# Mutating a minibinder against GFA

A phenylalanine on a helix near the C-terminus marks the binding site on the target, the glutathione-dependent formaldehyde-activating protein (GFA) from Gammaproteobacteria. The binder is a 64-residue miniprotein. All structures and binding outcomes described here are computed predictions, not experimental measurements.

Target sequence: MQGKCLCGNTEFSCDVSTTPLKIYQCHCSLCKKQSGSSANSATIIEATHFQWTKRHNIKIWKKPTGFSAHFCGECGCPVPNDFAGKYVWIPVGLLEMADRSVTVEVVANFCLSSKSDWHSIDSEAANFEGLPSFKEVLALLS

Starting binder sequence: MRRIPAMRPEEEAEDYVVVEAEDVDELDRIEAEVDEDEIRYLSFNGSGGILLRIPREAYERLVQ

Folding the sequences together gives this model.
Amino acid sequence: MQGKCLCGNTEFSCDVSTTPLKIYQCHCSLCKKQSGSSANSATIIEATHFQWTKRHNIKIWKKPTGFSAHFCGECGCPVPNDFAGKYVWIPVGLLEMADRSVTVEVVANFCLSSKSDWHSIDSEAANFEGLPSFKEVLALLS
Amino acid sequence: MRRIPAMRPEEEAEDYVVVEAEDVDELDRIEAEVDEDEIRYLSFNGSGGILLRIPREAYERLVQ
């Protein structure tokens, strides 16, 4: 599976082992601002299944509280980043799915205590008022 | 493990602190020391580690 930012200066490939592709949505206030939407739709994979093919101009902005944003310095798109030592966080909107029979499943919603009233969620997903443990997130995505 | 300022003042109350687990091994150490109902995960989004709120006494034991 391939992914790229809007301008194409950031490009990557990843090997997602599941069908359907499992993703989560985080409804916290920081994720809403970072995505400019009602939630941040993402997945997490092991770094051994991820490769940069173009890495031209990535900028990083980091709050003192530890939250950070990696984005393309040319077009502003959020881009993948290394995470928790051996994982990569992937914003799902960058994934190229136009020519694939890949289905996507939202397996979890996080931070529903901050959910926007105008966002509808799938009742069959694992739904959390806050964040579950990281091990639980990995299990849900596997 | 790194103690960090809370995103909101009430998250770093006298009984609790906010920490960043650098990787999953450090997270395992924290989860072994702190009861599940006393951990609050705050963020997975970013280039660092995992942000969580834990009891201050548990933090003090972990850093000894």

In the starting model, binder Val24, Leu27, Phe44 and Ile50 gather around that phenylalanine, target Phe134. Binder Ile4 and Met7 rest against Thr65 in a target loop. Each candidate mutates the template, meaning the best binder so far.

## 1. Asp23→Leu, Tyr41→Arg and Asn45→Ser

Binder Asp23 grazes target Ala84 and Gly85, while Tyr41, on the binder's second strand, lies against target Leu131, Pro132 and Ser133. Binder loop residue Asn45 hydrogen-bonds to target Gln34 and Trp89.

The candidate ranks worse and is dropped. It has no reliable modelled pose, and the three mutations cannot be judged separately.

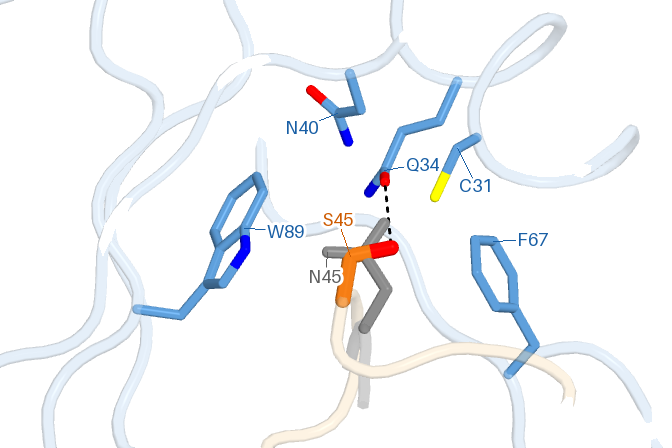
Asn45→Ser near target Gln34 and Trp89, with the old side chain in gray, the new one in orange and target residues in blue. Each close-up shows one of several predicted models, with close polar atoms joined by dashes; the text follows the consensus of the predictions, so the two can differ.

## 2. Tyr41→Trp and Gly48→Gln

Binder Tyr41 covers target Leu131 to Ser133, and binder loop residue Gly48 shares a backbone hydrogen bond with target Ala84.

Predicted binding is essentially unchanged, so the template stays. Both new residues keep these contacts, although binder Val24 loses target Tyr87. A larger aromatic ring apparently fits at position 41, and the backbone bond does not require glycine.

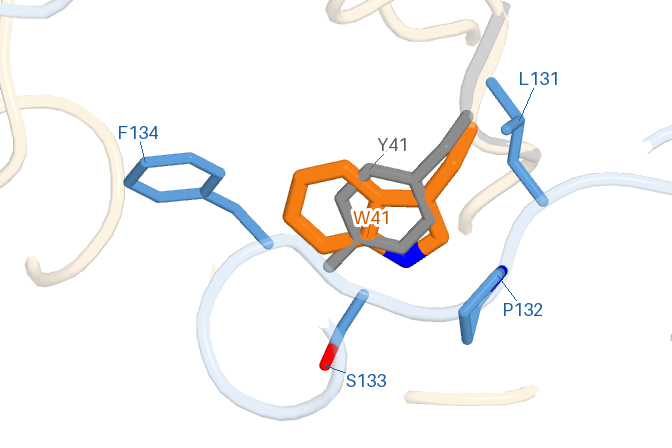
Tyr41→Trp beside target Leu131, Pro132, Ser133 and Phe134.

## 3. Ile50→Val

Ile50, on the binder's third strand, contacts target Phe83, Ala84 and Phe134.

The mutation is predicted to be tolerated, with no gain, and is not adopted. Valine, one carbon smaller, reaches only target Phe134, which suggests that the other contacts contribute little.

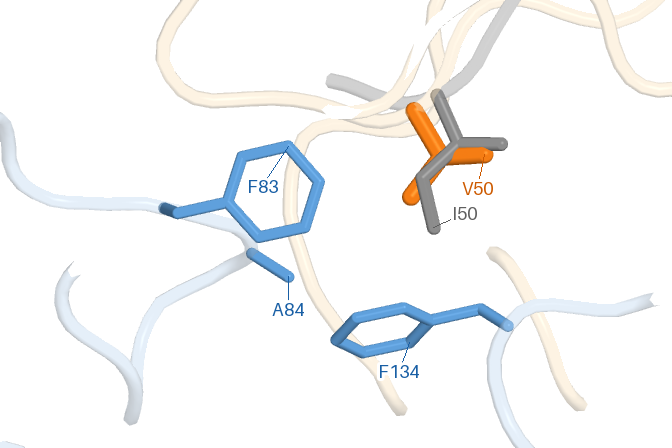
Ile50→Val with target Phe83, Ala84 and Phe134.

## 4. Leu51→Val

Binder Leu51, on the same strand, sits against target Gly66.

This candidate comes out ahead in the prediction and becomes the template. Val51 only skims target Thr65 and Gly66, but binder Pro5 now meets target Pro64, and binder Val24 gains a backbone hydrogen bond with target Ala84. Binder Tyr41 and Ile50 lose target Leu131 and Phe83, respectively. The smaller, strand-favoring valine may let the binder settle differently.

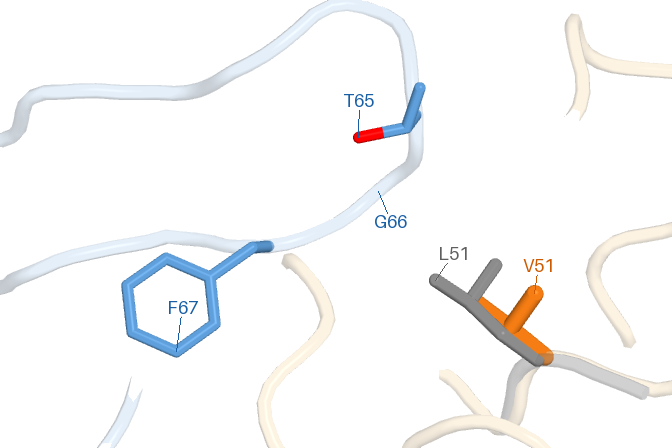
Leu51→Val next to target Thr65, Gly66 and Phe67.

## 5. Arg2→Trp

Arg2, in the binder's N-terminal loop, places its positive charge close to that of target Lys62.

Tryptophan here is predicted to weaken binding and is rejected. The complex cannot be modelled with confidence. Removing a like-charge pair would ordinarily help, so the contacts do not explain the result.

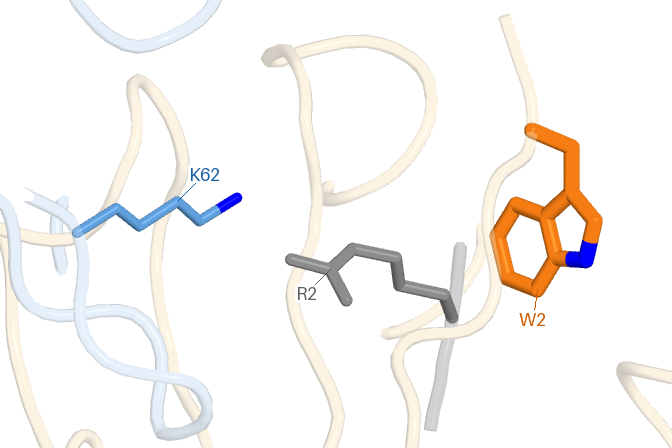
Arg2→Trp near target Lys62, with the variant laid onto the earlier design's pose.

## 6. Arg2→Gln, Ala6→Asn and Asn45→Leu

Binder Arg2 neighbors target Lys62, and binder Ala6 brushes target Thr65. In the current template, binder Asn45 leans on target Phe67 and makes backbone hydrogen bonds with target Ser68.

The candidate is expected to be a weaker binder, and the template stands. Its pose is uncertain. Losing Arg2 again accompanies a decline, though either of the other mutations could be responsible.

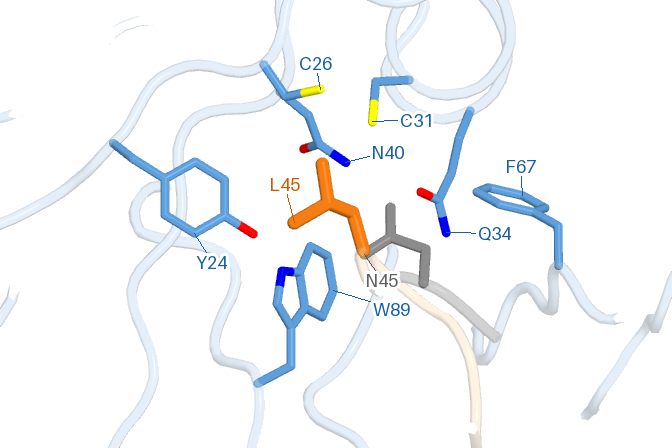
Asn45→Leu among target Tyr24, Gln34, Phe67 and Trp89.

## 7. Pro5→Ser, Glu31→Ile and Ser47→Ala

Binder Pro5 contacts target Pro64, and Glu31, on the binder's first helix, just reaches target Ser133. Binder loop residue Ser47 touches target Lys62 and pairs its backbone with target Gly66.

The combination ranks far worse and is discarded. No dependable pose emerges. Losing proline's rigidity might loosen the N-terminal loop, but that effect is not isolated.

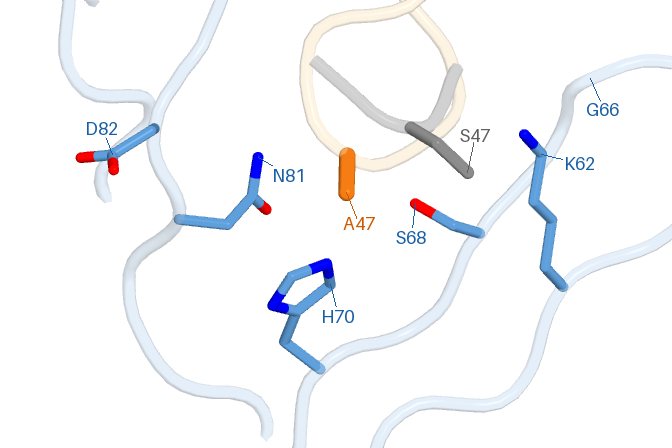
Ser47→Ala near target Lys62, Gly66 and Ser68, superimposed on the earlier design's pose.

## 8. Arg8→Phe and Asn45→Gly

Binder loop residue Arg8 has no persistent target contact, whereas binder Asn45 engages target Phe67 and Ser68.

Together the mutations are predicted to strengthen binding, and both enter the template. Phe8 packs against target Leu30, and the Gly45 backbone hydrogen-bonds to target Asn81. The gain could come from the new hydrophobic contact, from glycine's freedom to adopt tight loop conformations, or from both.

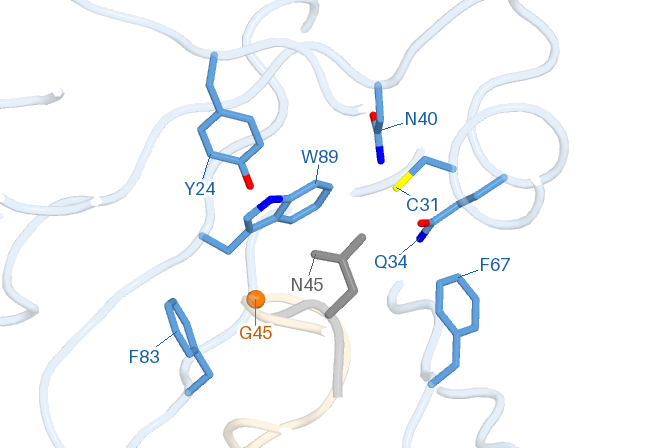
Asn45→Gly amid target Tyr24, Phe67, Phe83 and Trp89.

## 9. Met7→Glu and Ser43→Leu

Binder Met7 lies against target Leu30 and Thr65. Ser43, on the binder's second strand, makes marginal contact with target Leu131.

This pair ranks far better and is carried forward. Glu7 keeps methionine's packing while adding a hydrogen bond to target Thr65 and both packing and a salt bridge with target Lys63. Leu43 still hardly reaches target Leu131, and binder Pro5 gains target Thr65. Glutamate's polar interactions seem the likelier cause, although this candidate does not separate the mutations.

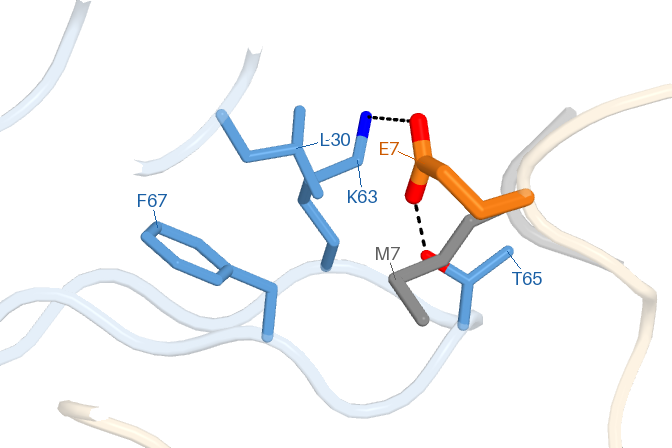
Met7→Glu with target Leu30, Lys63, Thr65 and Phe67.

## 10. Glu7→Phe

Binder Glu7 touches target Leu30, pairs its charge with target Lys63 and hydrogen-bonds to target Thr65.

The mutation is predicted to be severely damaging, so glutamate stays. Phenylalanine contacts the same residues but forms neither polar interaction, and a new contact between binder Phe44 and target Ile44 does not compensate. This implies that the carboxylate supplies something packing alone cannot.

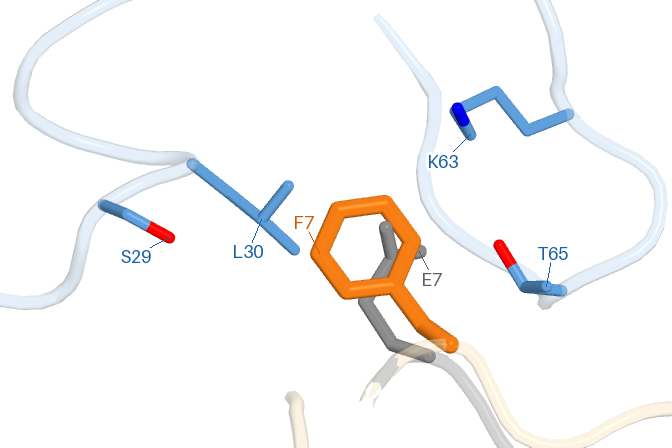
Glu7→Phe beside target Ser29, Leu30, Lys63 and Thr65.

## 11. Glu20→Leu, Asp35→Pro and Gly48→Glu

Glu20, on the binder's first strand, forms a salt bridge with target Lys62. Binder loop residue Asp35 has no stable target partner, and binder Gly48 bonds to the backbone of target Ala84.

The set is predicted to be advantageous and forms the new template. Glu48 takes over the salt bridge, lies along target Lys62, and hydrogen-bonds to target Ser68 and the Gly66 backbone. Leu20 and Pro35 make no lasting target contact.

Elsewhere, binder Phe44 gains target Ile44, binder Val24 loses target Phe134, and a backbone hydrogen bond to target Ser68 shifts from binder Gly46 to Ser47. Moving the acid into this loop plausibly anchors it, though no mutation is tested alone.

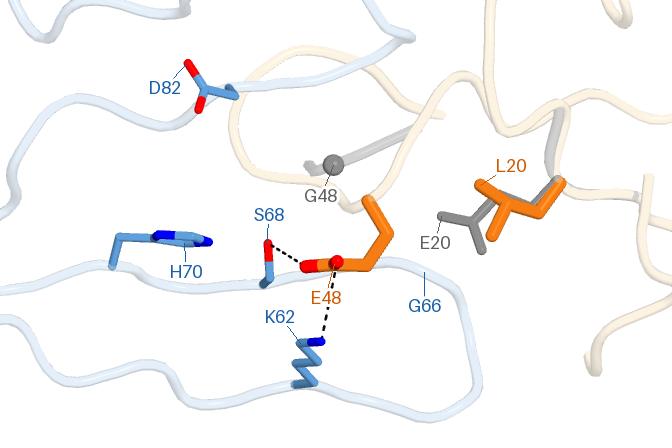
Gly48→Glu and Glu20→Leu around target Lys62, Gly66 and Ser68.

## 12. Arg3→Glu, Glu11→Asp and Leu43→His

Binder loop residues Arg3 and Glu11 do not consistently touch the target. Binder Leu43 now rests on target Gly66 and Phe67.

The candidate ranks about level with the template and is not kept. Glu3 and Asp11 remain unengaged, His43 only grazes target Thr65 and Leu131, and binder Pro5 loses target Thr65. Leucine's packing therefore appears dispensable.

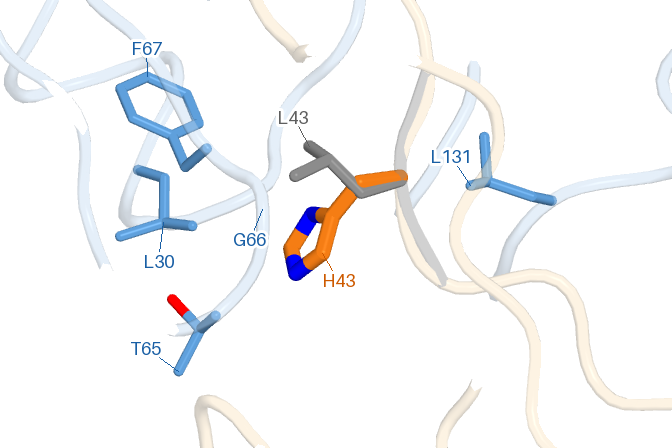
Leu43→His near target Thr65, Gly66, Phe67 and Leu131.

## 13. Leu27→Gly, Glu31→Asp and Leu43→Met

On the binder's first helix, Leu27 contacts target Phe134, while Glu31 has no regular target partner. Binder Leu43 meets target Gly66 and Phe67.

This candidate comes out far behind in the prediction and is dropped. Its placement on the target is unreliable. Glycine both removes a hydrophobic contact and tends to destabilize helices, making Leu27→Gly a plausible but unproven cause.

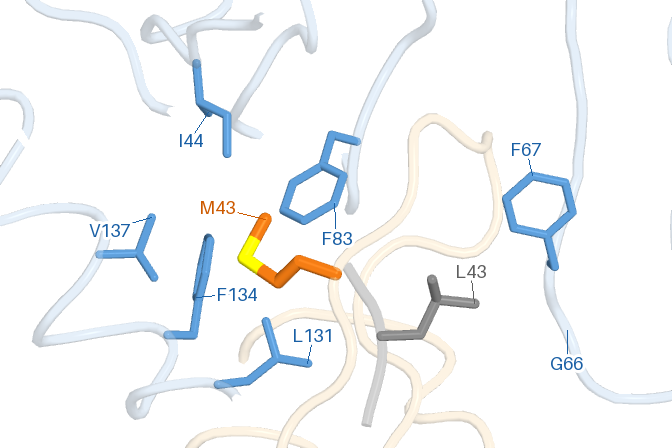
Leu43→Met with target Gly66, Phe67, Leu131 and Phe134.

## 14. Glu7→Ala, Glu31→Gln and Gly45→Glu

Binder Glu7 engages target Leu30, Lys63 and Thr65, and binder Glu31 lacks a persistent contact. The backbone of binder Gly45 bonds to target Asn81.

The result is expected to be a much weaker binder, leaving the template unchanged. Ala7 retains only target Thr65. Gln31 hydrogen-bonds to target Lys135, and Glu45 bonds to target Tyr24 and Asn40 while also touching Cys31 and Trp89. Among other shifts, binder Phe44 trades target Phe134 for Phe83, and binder Glu48 stops packing against target Lys62.

Loss of the Glu7 carboxylate would fit candidate 10, but placing a charge in the aromatic surroundings of position 45 may also be costly.

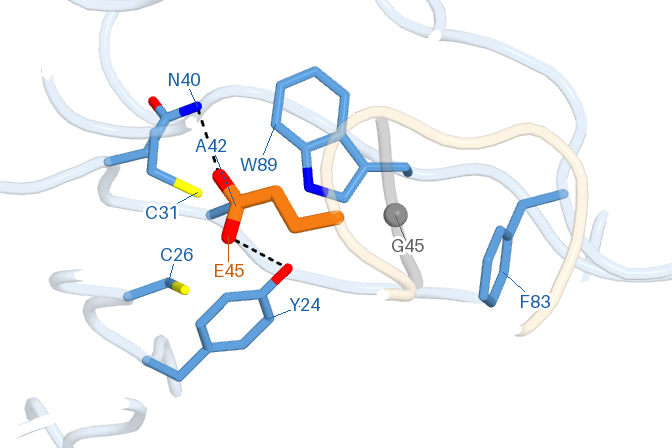
Gly45→Glu among target Tyr24, Cys31, Asn40 and Trp89.

## 15. Ile4→Val

Ile4, in the binder's N-terminal loop, leans on target Thr65.

Valine is predicted to be tolerated without benefit, so the template keeps isoleucine. The contact persists, suggesting that either branched side chain is large enough.

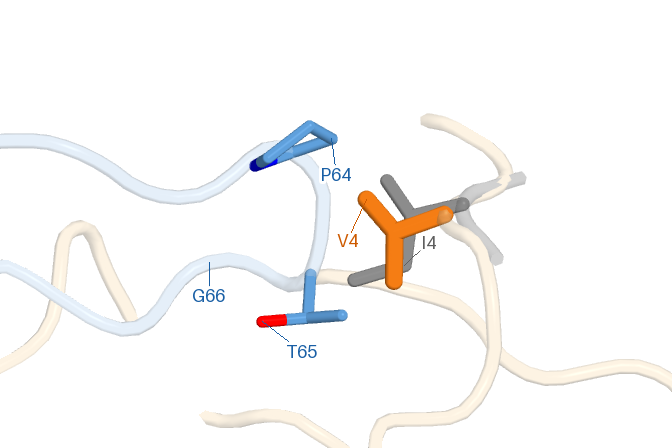
Ile4→Val beside target Pro64, Thr65 and Gly66.

## 16. Ile4→Val and Glu11→Asp

Binder Ile4 contacts target Thr65, whereas binder Glu11 has no consistent role at the interface.

The ranking again stays about the same, and neither mutation is retained. Val4 holds the contact and Asp11 gains none, as might be expected from two conservative changes.

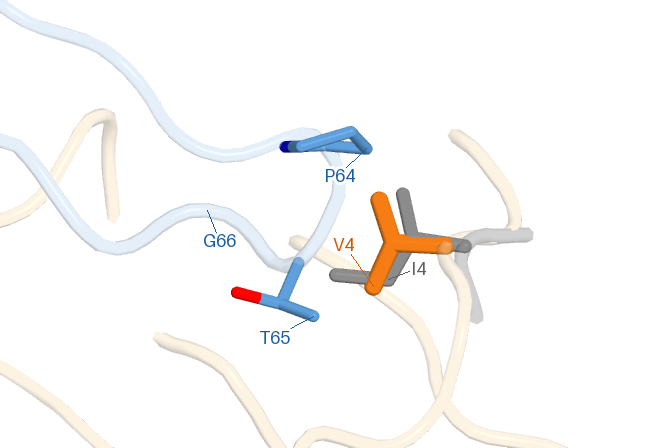
Ile4→Val in the double mutant, with target Pro64, Thr65 and Gly66.

## 17. Asp23→Trp and Ser47→Trp

Binder loop residue Asp23 lightly touches target Ala84 and Gly85, and the backbone of binder Ser47 hydrogen-bonds to target Ser68.

The two tryptophans are predicted to weaken binding and are rejected. Trp23 rests on target Gly85, while Trp47 meets target Phe67 and bonds through its backbone to target Asn81. Binder Gly45 loses its own bond to that asparagine, and binder Ile50 loses target Ala84. The added bulk may displace existing interactions.

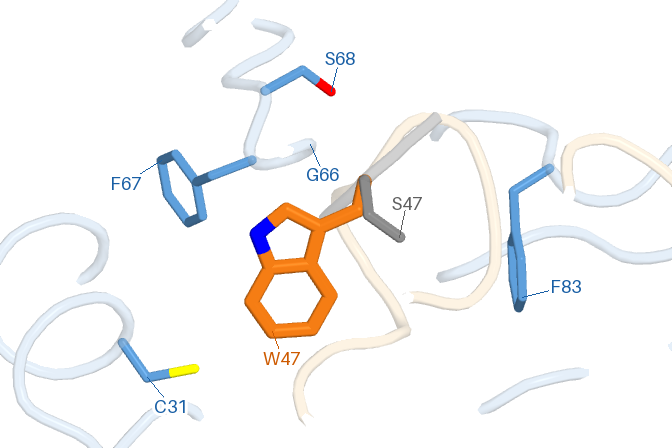
Ser47→Trp near target Gly66, Phe67, Ser68 and Phe83.

## 18. Ala6→Pro, Asp15→Gly and Leu43→His

Binder Ala6 skims target Thr65, binder loop residue Asp15 has no stable target contact, and binder Leu43 covers target Gly66 and Phe67.

The candidate comes out roughly even in the prediction, and the template is retained. Pro6 and Gly15 behave like their predecessors, while His43 turns to target Leu30. Binder Asp23, Val24 and Phe44 gain target Ala84, Phe134 and Phe83, respectively. However, Phe44 loses target Ile44 and Phe110, and binder Gly45 loses target Asn81. These changes may offset one another.

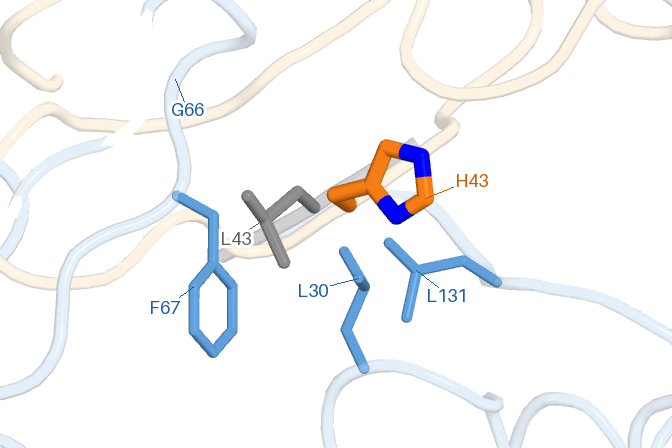
Leu43→His with target Leu30, Gly66, Phe67 and Leu131.

## The final design and what the target favors

The best design is candidate 11, which ranks far better than the start and has a confidently predicted interface. It carries Met7→Glu, Arg8→Phe, Glu20→Leu, Asp35→Pro, Ser43→Leu, Asn45→Gly, Gly48→Glu and Leu51→Val.

Final binder sequence: MRRIPAEFPEEEAEDYVVVLAEDVDELDRIEAEVPEDEIRYLLFGGSEGIVLRIPREAYERLVQ

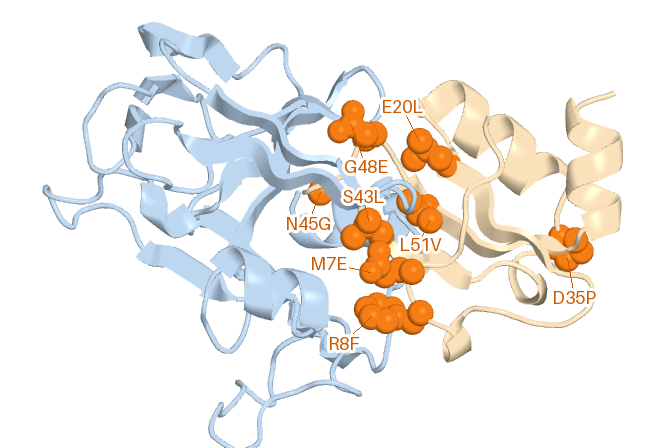
The final complex, with the target in pale blue, the binder in pale orange and side chains that differ from the start as orange spheres.

The predictions favor acidic side chains facing the target's adjacent lysines. The clearest case is binder Glu7, which pairs with target Lys63 and hydrogen-bonds to Thr65. Binder Glu48 serves target Lys62 similarly, though its support comes from a combined change. In the same binder loop, the small residues Gly45, Gly46 and Ser47 make backbone hydrogen bonds to target Asn81 and Ser68.

Hydrophobic side chains carry much of the remaining modelled interface. Binder Leu27, Phe44 and Ile50 surround target Phe134, with Phe44 also reaching target Tyr24, Ile44, Phe110, Leu131 and Val137. Binder Phe8 covers target Leu30, binder Pro5 meets target Pro64 and Thr65, and binder Val24 lies against target Lys86 and Tyr87. Valine is preferred to leucine at binder position 51. There appears to be room for valine at positions 4 and 50, tryptophan at 41 and histidine at 43.

The predictions disfavor removing the acid at binder position 7 and, for unclear reasons, replacing Arg2. On the less certain evidence of combined mutations, they also discourage glycine at helix position 27, loss of Pro5, and bulky or charged residues at position 45 or tryptophan at 47, even where those larger side chains make new contacts.